# Editing an antibody against NifS

The target is the nitrogen fixation protein NifS from Gammaproteobacteria, possibly a single domain of it: MRNLIVFVFKSSPLLGRGTPFTGAIFSWFKEDSYVEKLNQLLISLKLNWIAKVDDTDSDIYQIEKKANIIICAPGLKYQFFTNKFNKNRILYLTTTEYYNSDMSNVIKLIHEIEKE

The starting antibody Fv, with each chain numbered sequentially, is: VH: QVQLPESGPRLVKPSETLSLTCSVSGESIINIYNLLTWIRQHPGKGLEWIGNIYQEILSRYSPSLKTRLTISIDTSKNQFYLRLNSATAADTAVYYCARERLLRDSDHNFSNTMDVWGQGTTVTVSS VL: DIVMTQSPLSLPVTPGEPASISCRSSQSLQQNSRGSLLDWYLQKPGQSPQLLIYLASVRASGVPDRFSGSGSGTYFTLKISRVEAEDVGVYYCMQNLQLPYTFGQGTKVEIK

The predicted pose of the binder on its target:
């Protein structure tokens, strides 16, 4: 059974009511998405993890049941309700990390979790 | 053009540490899909993968060498290193560094493959 | 560990004739429903290994089209349609499905 990373790109429905944040979407249409690149890296490193884009409209109560790591797109640090999810397993991407596909912190976190 | 010359002592005494350097030129060793890999070839024998490293984050070792082996990297020098403790005659080999890179086919399958190799350096473990 | 077994271990050839090398793995190298994680490398005399084929069948950049790879699951073949003098050396298959990566014993190809 693979460990799951959920990539969140929308503000929480209750906290972000009004204007959804969708800044990452245009990158998907032009190149490999962040999540596609992350999954290629996970397979390349022989790590038993898979990443998927959230399809629940940032509903933490669904996400927390299945996610082992949550990655938030840039700008969501105060716009995504995390409930009681382990905050050490949440990564808030900077704009630079996201657009340069700097996955070093994701891989470091996986390594730390696997040592537990 | 990427080059991966290996360097280090040609003769190592038994029980001492075998230490090698791979100097990477033509690209940065920090790359999202590149790993840096050590492979060795015993005299008159085939190839043995001994370990790889991803950036300064994750290293993996052959189980047979795991207790004696360290692979490390210095990103400021664009170099990576092999250190094998408690050397024995069985460690006599040609040592190669290689770039392990993600390659794809037209159907979006992909694989990590050693696409660039150093010239190799011979290490003899003998008294 | 996945054991890779090559056959033959020695292959004398006549230039202009075809050659075939087989490689068998102790377990399937299929990554999903597609793609087998099997590489072929050539080590020419006095040189370091060089990549020939990856994903069982894809030629690396600069590799002549007389080289072809095929197979899936646990059985793989490298073919040279017309051997040339420059093709001498030791051919290795390698699985990269799981760590540790493992090589076949090598097939030494030499001119008769």
């Amino acid at each position: 059974m693979r460990n799951l990373i959920v990539f969140v790109f929308k503000s929480s429905p209750l906290l972000g009511r009004g204007t959804p944040f969708t800044g990452a979407i245009f990158s998907w249409f032009k190149e490999d998405s962040y999540v596609e690149k992350l999954n290629q890296l996970l397979i390349s490193l022989k790590l038993n993890w898979i990443a998927k884009v959230d399809d629940t409209d940032s509903d933490i109560y669904q996400i927390e049941k299945k996610a082992n790591i949550i990655i938030c797109a840039p700008g969501l640090k105060y716009q995504f309700f995390t409930n009681k999810f382990n905050k050490n397993r949440i990564l808030y991407l900077t704009t630079t990390e996201y657009y340069n596909s700097d996955m070093s912190n994701v891989i470091k976190l996986i390594h730390e979790i696997e040592k537990e | 053009q990427v080059q991966l010359p290996e360097s280090g002592p040609r003769l190592v005494k038994p029980s001492e540490t075998l230490s090698l350097t791979c100097s990477v030129s033509g690209e940065s060793i920090i790359n999202i899909y590149n790993l840096l890999t050590w492979i060795r070839q015993h005299p008159g024998k085939g190839l043995e993968w001994i370990g790889n490293i991803y950036q300064e984050i994750l290293s993996r070792y052959s189980p047979s060498l795991k207790t004696r082996l360290t692979i490390s990297i210095d990103t400021s020098k664009n170099q990576f290193y092999l250190r094998l403790n408690s050397a024995t005659a069985a460690d006599t080999a040609v040592y190669y560094c290689a770039r392990e890179r993600l390659l794809r086919d037209s159907d979006h399958n992909f694989s990590n493959t050693m696409d660039v190799w150093g010239q190799g350096t011979t290490v003899t473990v003998s008294s | 560990d996945i054991v890779m077994t090559q056959s033959p271990l020695s292959l004398p050839v006549t230039p202009g004739e075809p050659a075939s090398i087989s490689c068998r793995s102790s377990q399937s190298l299929q990554q999903n429903s597609r793609g087998s994680l099997l590489d072929w490398y050539l080590q020419k005399p006095g040189q370091s290994p060089q990549l020939l084929i990856y994903l069982a069948s894809v030629r690396a950049s600069g590799v002549p089209d007389r080289f072809s790879g095929s197979g899936s699951g646990t059985y793989f073949t490298l073919k040279i349609s017309r051997v040339e003098a420059e093709d001498v050396g030791v051919y290795y298959c390698m699985q990269n499905l799981q760590l540790p990566y493992t090589f076949g014993q090598g097939t030494k190809v030499e001119i008769k």

Every structure and binding effect described here is computed, and none is measured.

## Round 1

Q: Let H: and L: mark the antibody's heavy and light chains, leaving target residues unprefixed. What do H:R60F in CDR-H2 and H:N112L in CDR-H3 do?

A: The calculation strongly disfavors them. H:R60 hydrogen-bonds to the backbone of L45, and H:N112 to S44. Neither hydrophobic replacement can make such a bond, which probably explains the penalty. The starting design remains the template, the best design so far and the base for further edits.

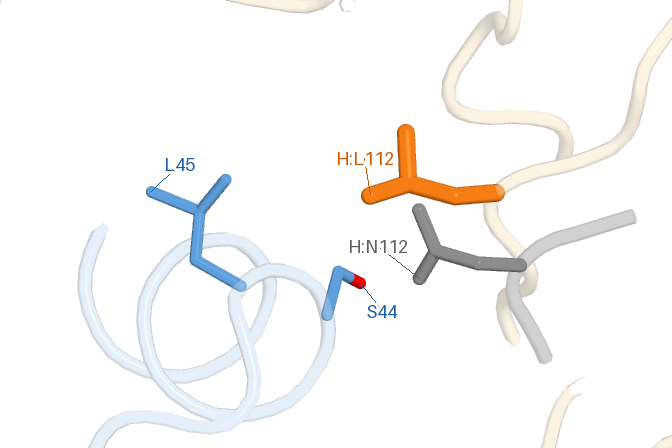
H:N112L beside S44 and L45, with the old side chain gray, the new one orange and target residues blue. Here and below, any dashes link polar atoms that lie close in one sampled model; the discussion ignores those that don't recur across predictions.

## Round 2

Q: How do H:I32N and H:L35Y, both in CDR-H1, fare?

A: The predicted effect is strongly negative. H:I32 rests against S101 and M103, whereas the polar asparagine only grazes the target. H:Y35 keeps the L45 contact and adds a hydrogen bond to S44, but the salt bridge from H:R104 to target D32 disappears. Lost hydrophobic packing or the tyrosine's bulk may outweigh the new bond.

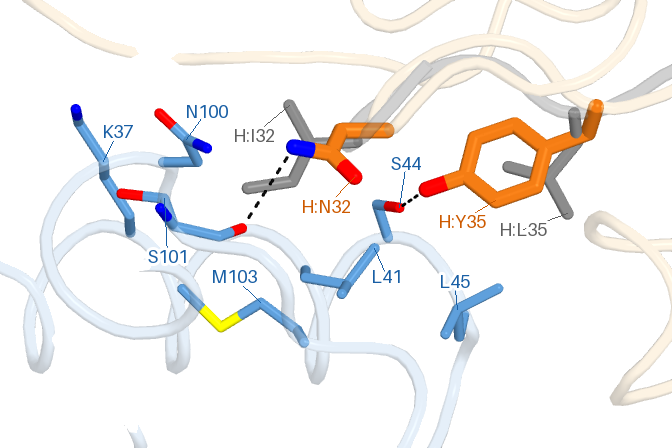
H:L35Y and H:I32N with K37, L41, S44, L45, N100, S101 and M103.

## Round 3

Q: What about H:Y54W in CDR-H2 with H:N112Q in CDR-H3?

A: Predicted binding is about the same, and the template stays. Tryptophan covers L41, L45 and I107 as tyrosine does, and also reaches S104. Glutamine preserves the hydrogen bond to S44. Both edits conserve their chemistry, which may be why the pair is tolerated even though H:I32 leaves S101 and the H:R104 salt bridge opens.

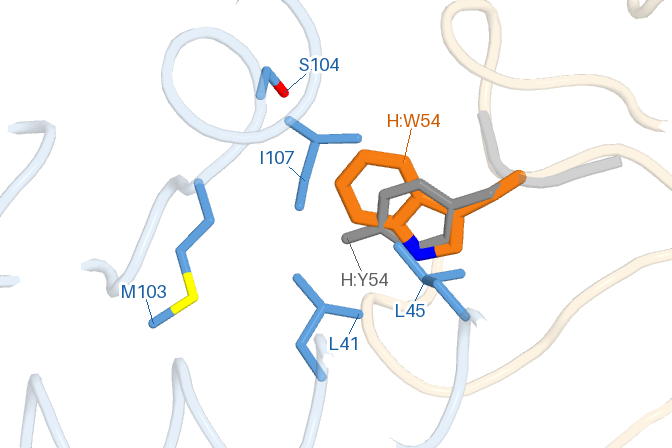
H:Y54W among L41, L45, M103, S104 and I107.

## Round 4

Q: What follows from H:L35D in CDR-H1 and H:Y54L in CDR-H2?

A: They are predicted to diminish binding sharply. The antibody adopts a different pose, with H:D35 leaving L45 for a salt bridge to K108. H:L54 meets S104 and I107 but gives up L41 and L45. A charge and a smaller side chain plausibly suit the original hydrophobic patch poorly.

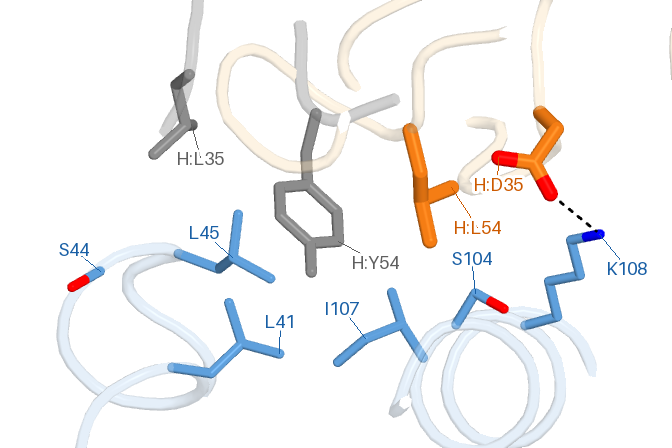
H:Y54L and H:L35D with L41, S44, L45, S104, I107 and K108.

## Round 5

Q: How does the design respond to H:I32L and H:Y33F in CDR-H1?

A: The pair is predicted to boost binding, and both edits enter the template. H:L32 keeps M103 and releases S101. H:F33 still lies against K37, Q40 and L41, without tyrosine's hydrogen bond to the K37 backbone. The H:R104 salt bridge also goes. These losses do not explain the gain, though the side chains may fit the partly nonpolar surface better.

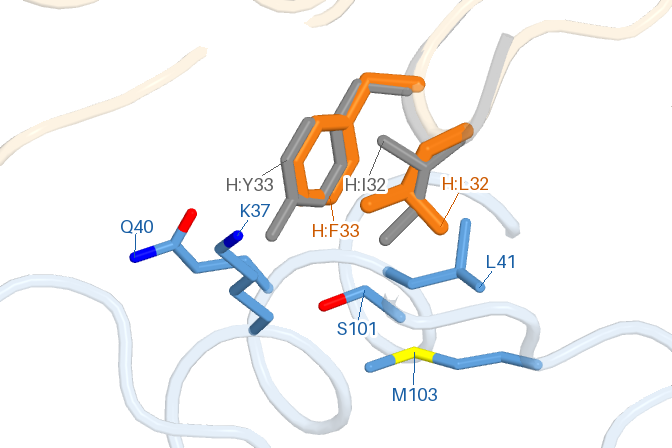
H:Y33F and H:I32L with K37, Q40, L41, S101 and M103.

## Round 6

Q: What happens with H:L102Q and H:N112Y in CDR-H3?

A: They are heavily disfavored by the calculation. H:Q102 gains a hydrogen bond to Q40, but H:Y112 touches S44 without bonding to it. H:F33 loses Q40 and L:Y101 loses K46, so the larger ring may disturb its neighbors. A restored H:R104 salt bridge and a new backbone bond from L:L97 to K46 do not compensate.

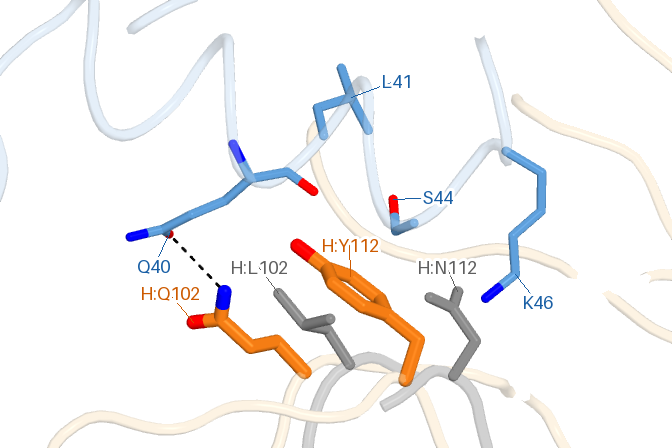
H:N112Y and H:L102Q with Q40, L41, S44 and K46.

## Round 7

Q: Where do H:L32V in CDR-H1 and H:F110H in CDR-H3 lead?

A: Their predicted effect is negative. The shorter valine no longer reaches M103. Histidine merely brushes Q40, where phenylalanine covers both Q40 and I43. Although H:L102 settles against Q40, both edited sites lose nonpolar contact, and either could be responsible.

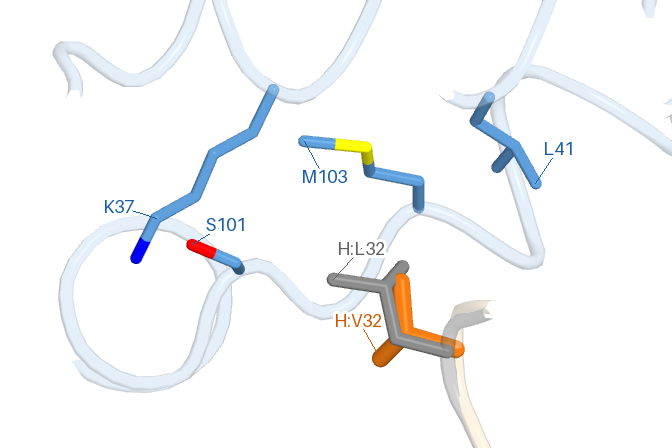
H:L32V near K37, L41, S101 and M103.

## Round 8

Q: What do H:I57W and H:R60D do in CDR-H2?

A: Predicted binding falls steeply. No reliable pose emerges, so the new contacts are unknown. In the template, H:I57 fits against S104, I107 and K108, and H:R60 bonds to the L45 backbone. Tryptophan may be too large, and aspartate cannot replace arginine as a hydrogen-bond donor.

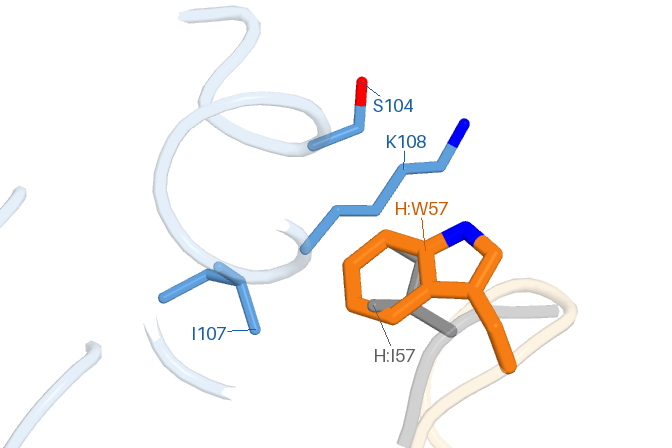
H:I57W with S104, I107 and K108.

## Round 9

Q: And H:Y54E in CDR-H2 together with L:L97I in CDR-L3?

A: The calculation disfavors this pair by a wide margin and cannot place the antibody with confidence. In the template, L:L97 only skims K46, while H:Y54 sits on L41, L45 and I107. Putting a carboxylate against those hydrophobic residues seems the likelier cost, although the edits are not separated.

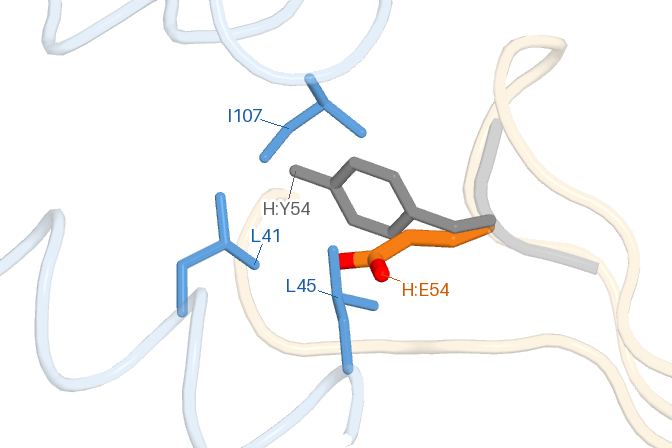
H:Y54E laid onto the template's pose, with L41, L45 and I107.

## Round 10

Q: How do H:L32Y in CDR-H1 and H:R60A in CDR-H2 compare with the template?

A: They are predicted to diminish binding. Tyrosine trades M103 for the more polar N100, S101 and D102. Alanine loses the bond to the L45 backbone and makes no lasting contact. Q40 also shifts its packing from H:F33 to H:L102. Giving up either M103 or the backbone bond could account for the decline.

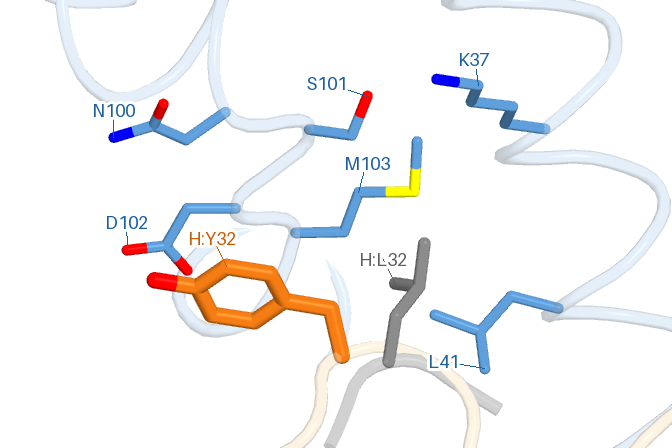
H:L32Y with K37, L41, N100, S101, D102 and M103.

## Round 11

Q: What comes of H:F33Y in CDR-H1 plus H:Q55H in CDR-H2?

A: The calculation disfavors the combination. H:Y33 regains its hydrogen bond to the K37 backbone but loses packing against that residue. H:H55, like the glutamine it replaces, hardly meets S104. Together with round 5, this suggests a preference for phenylalanine at H:33, though neither round changes it alone.

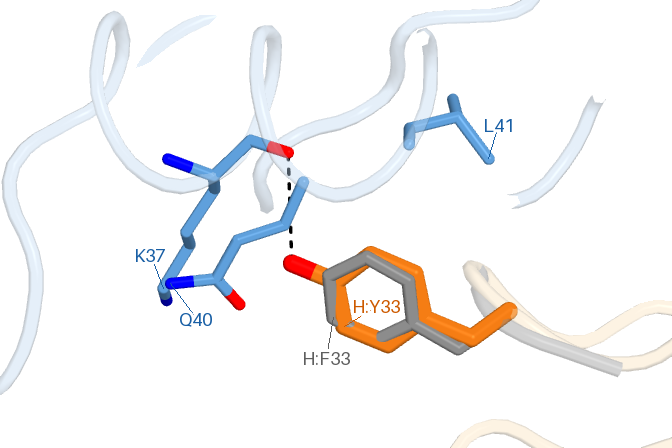
H:F33Y beside K37, Q40 and L41.

## Round 12

Q: What is the effect of H:I57Y in CDR-H2 and L:Y101I in CDR-L3?

A: The predicted effect is negative. H:Y57 adds hydrogen bonds with S104 and H111, and L:N96 gains one to K46. However, H:L58 loses H111, and L:I101 lacks the tyrosine's steady contact with K46. An aromatic ring suits lysine's long side chain, and the lost packing may matter more than the added bonds.

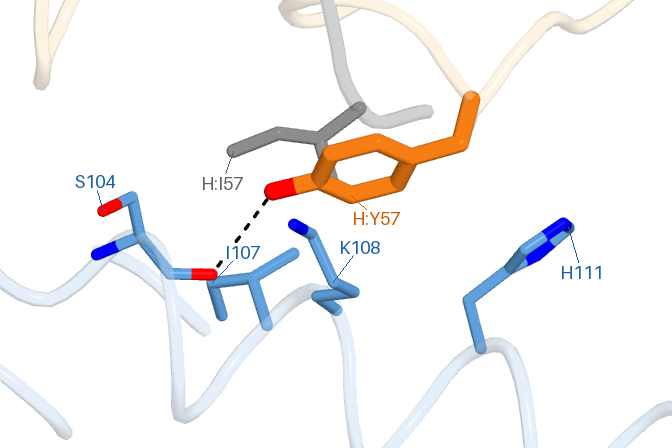
H:I57Y with S104, I107, K108 and H111.

## Round 13

Q: How about H:L58I in CDR-H2 and H:F110R in CDR-H3?

A: Binding is predicted to diminish. Isoleucine, branched closer to the backbone, keeps L47, I107 and H111 but misses L45. Arginine keeps Q40 but misses I43. Each edit gives up a hydrophobic partner, a cost apparently not repaid by H:L102 meeting Q40 or by the returning H:R104 salt bridge.

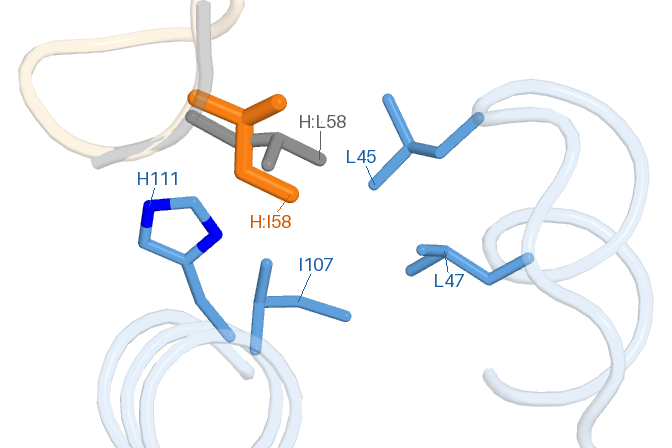
H:L58I among L45, L47, I107 and H111.

## Round 14

Q: What results from H:Y54T in CDR-H2 and L:Y101N in CDR-L3?

A: The predicted effect is large and negative. Threonine scarcely reaches L45 and leaves L41 and I107, while asparagine only grazes K46. H:N112 also loses its bond to S44. Small polar side chains seem unable to fill the space of the two rings, despite new contacts from H:L32 and L:N96.

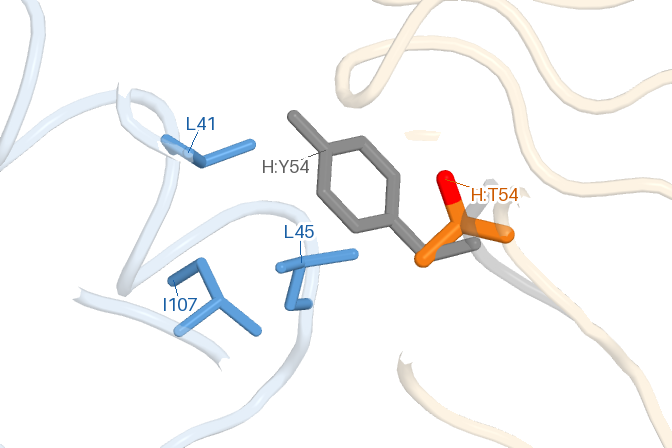
H:Y54T with L41, L45 and I107.

## Round 15

Q: What do H:T113G in CDR-H3 and L:L37V in CDR-L1 bring?

A: They are favored by the calculation, and both join the template. Neither threonine nor glycine at H:113 makes steady target contact, and valine drops the faint touch of L:L37 on K46. Direct contacts therefore do not explain the gain. Smaller residues might let the neighboring loops settle more comfortably.

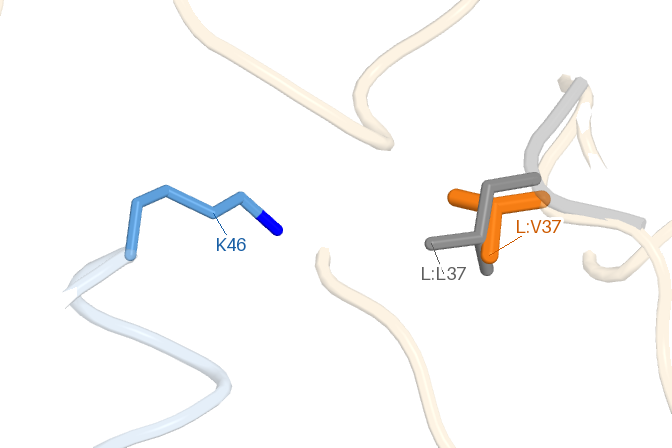
L:L37V near K46.

## What the target wants from a binder

The best design carries H:I32L, H:Y33F, H:T113G and L:L37V. It is predicted to bind far better than the start, with a confidently modelled interface.

Its sequence is: VH: QVQLPESGPRLVKPSETLSLTCSVSGESIINLFNLLTWIRQHPGKGLEWIGNIYQEILSRYSPSLKTRLTISIDTSKNQFYLRLNSATAADTAVYYCARERLLRDSDHNFSNGMDVWGQGTTVTVSS VL: DIVMTQSPLSLPVTPGEPASISCRSSQSLQQNSRGSVLDWYLQKPGQSPQLLIYLASVRASGVPDRFSGSGSGTYFTLKISRVEAEDVGVYYCMQNLQLPYTFGQGTKVEIK

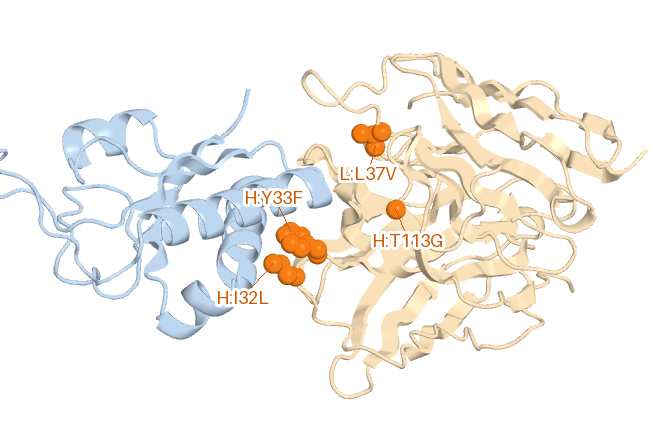
The final complex, with the target pale blue, the binder pale orange and side chains that differ from the start as orange spheres.

The predictions favor hydrophobic cover over the target's helical residues L41, L45 and I107. That means an aromatic ring at H:54, tyrosine or possibly tryptophan, flanked by the aliphatic H:L35, H:I57 and H:L58. Around this center they favor H:L32 against M103, H:F33 against K37, Q40 and L41, and H:F110 against Q40 and I43.

The favored designs also keep specific polar contacts: H:R60 bonds to the L45 backbone, and an amide at H:112 bonds to S44. In the best design, H:R104 bonds to Q40, and the light chain holds K46 with L:Y101, L:L99 and the backbone of L:N96. Small residues at H:113 and L:37 are favored as a pair.

Because all edits come in pairs, these preferences are inferences. The predictions argue against acidic residues at H:35 or H:54, shrinking the contacting rings, and removing the hydrogen-bond donors at H:60 and H:112. They also give no support for trading hydrophobic packing for extra hydrogen bonds or for the salt bridge to target D32.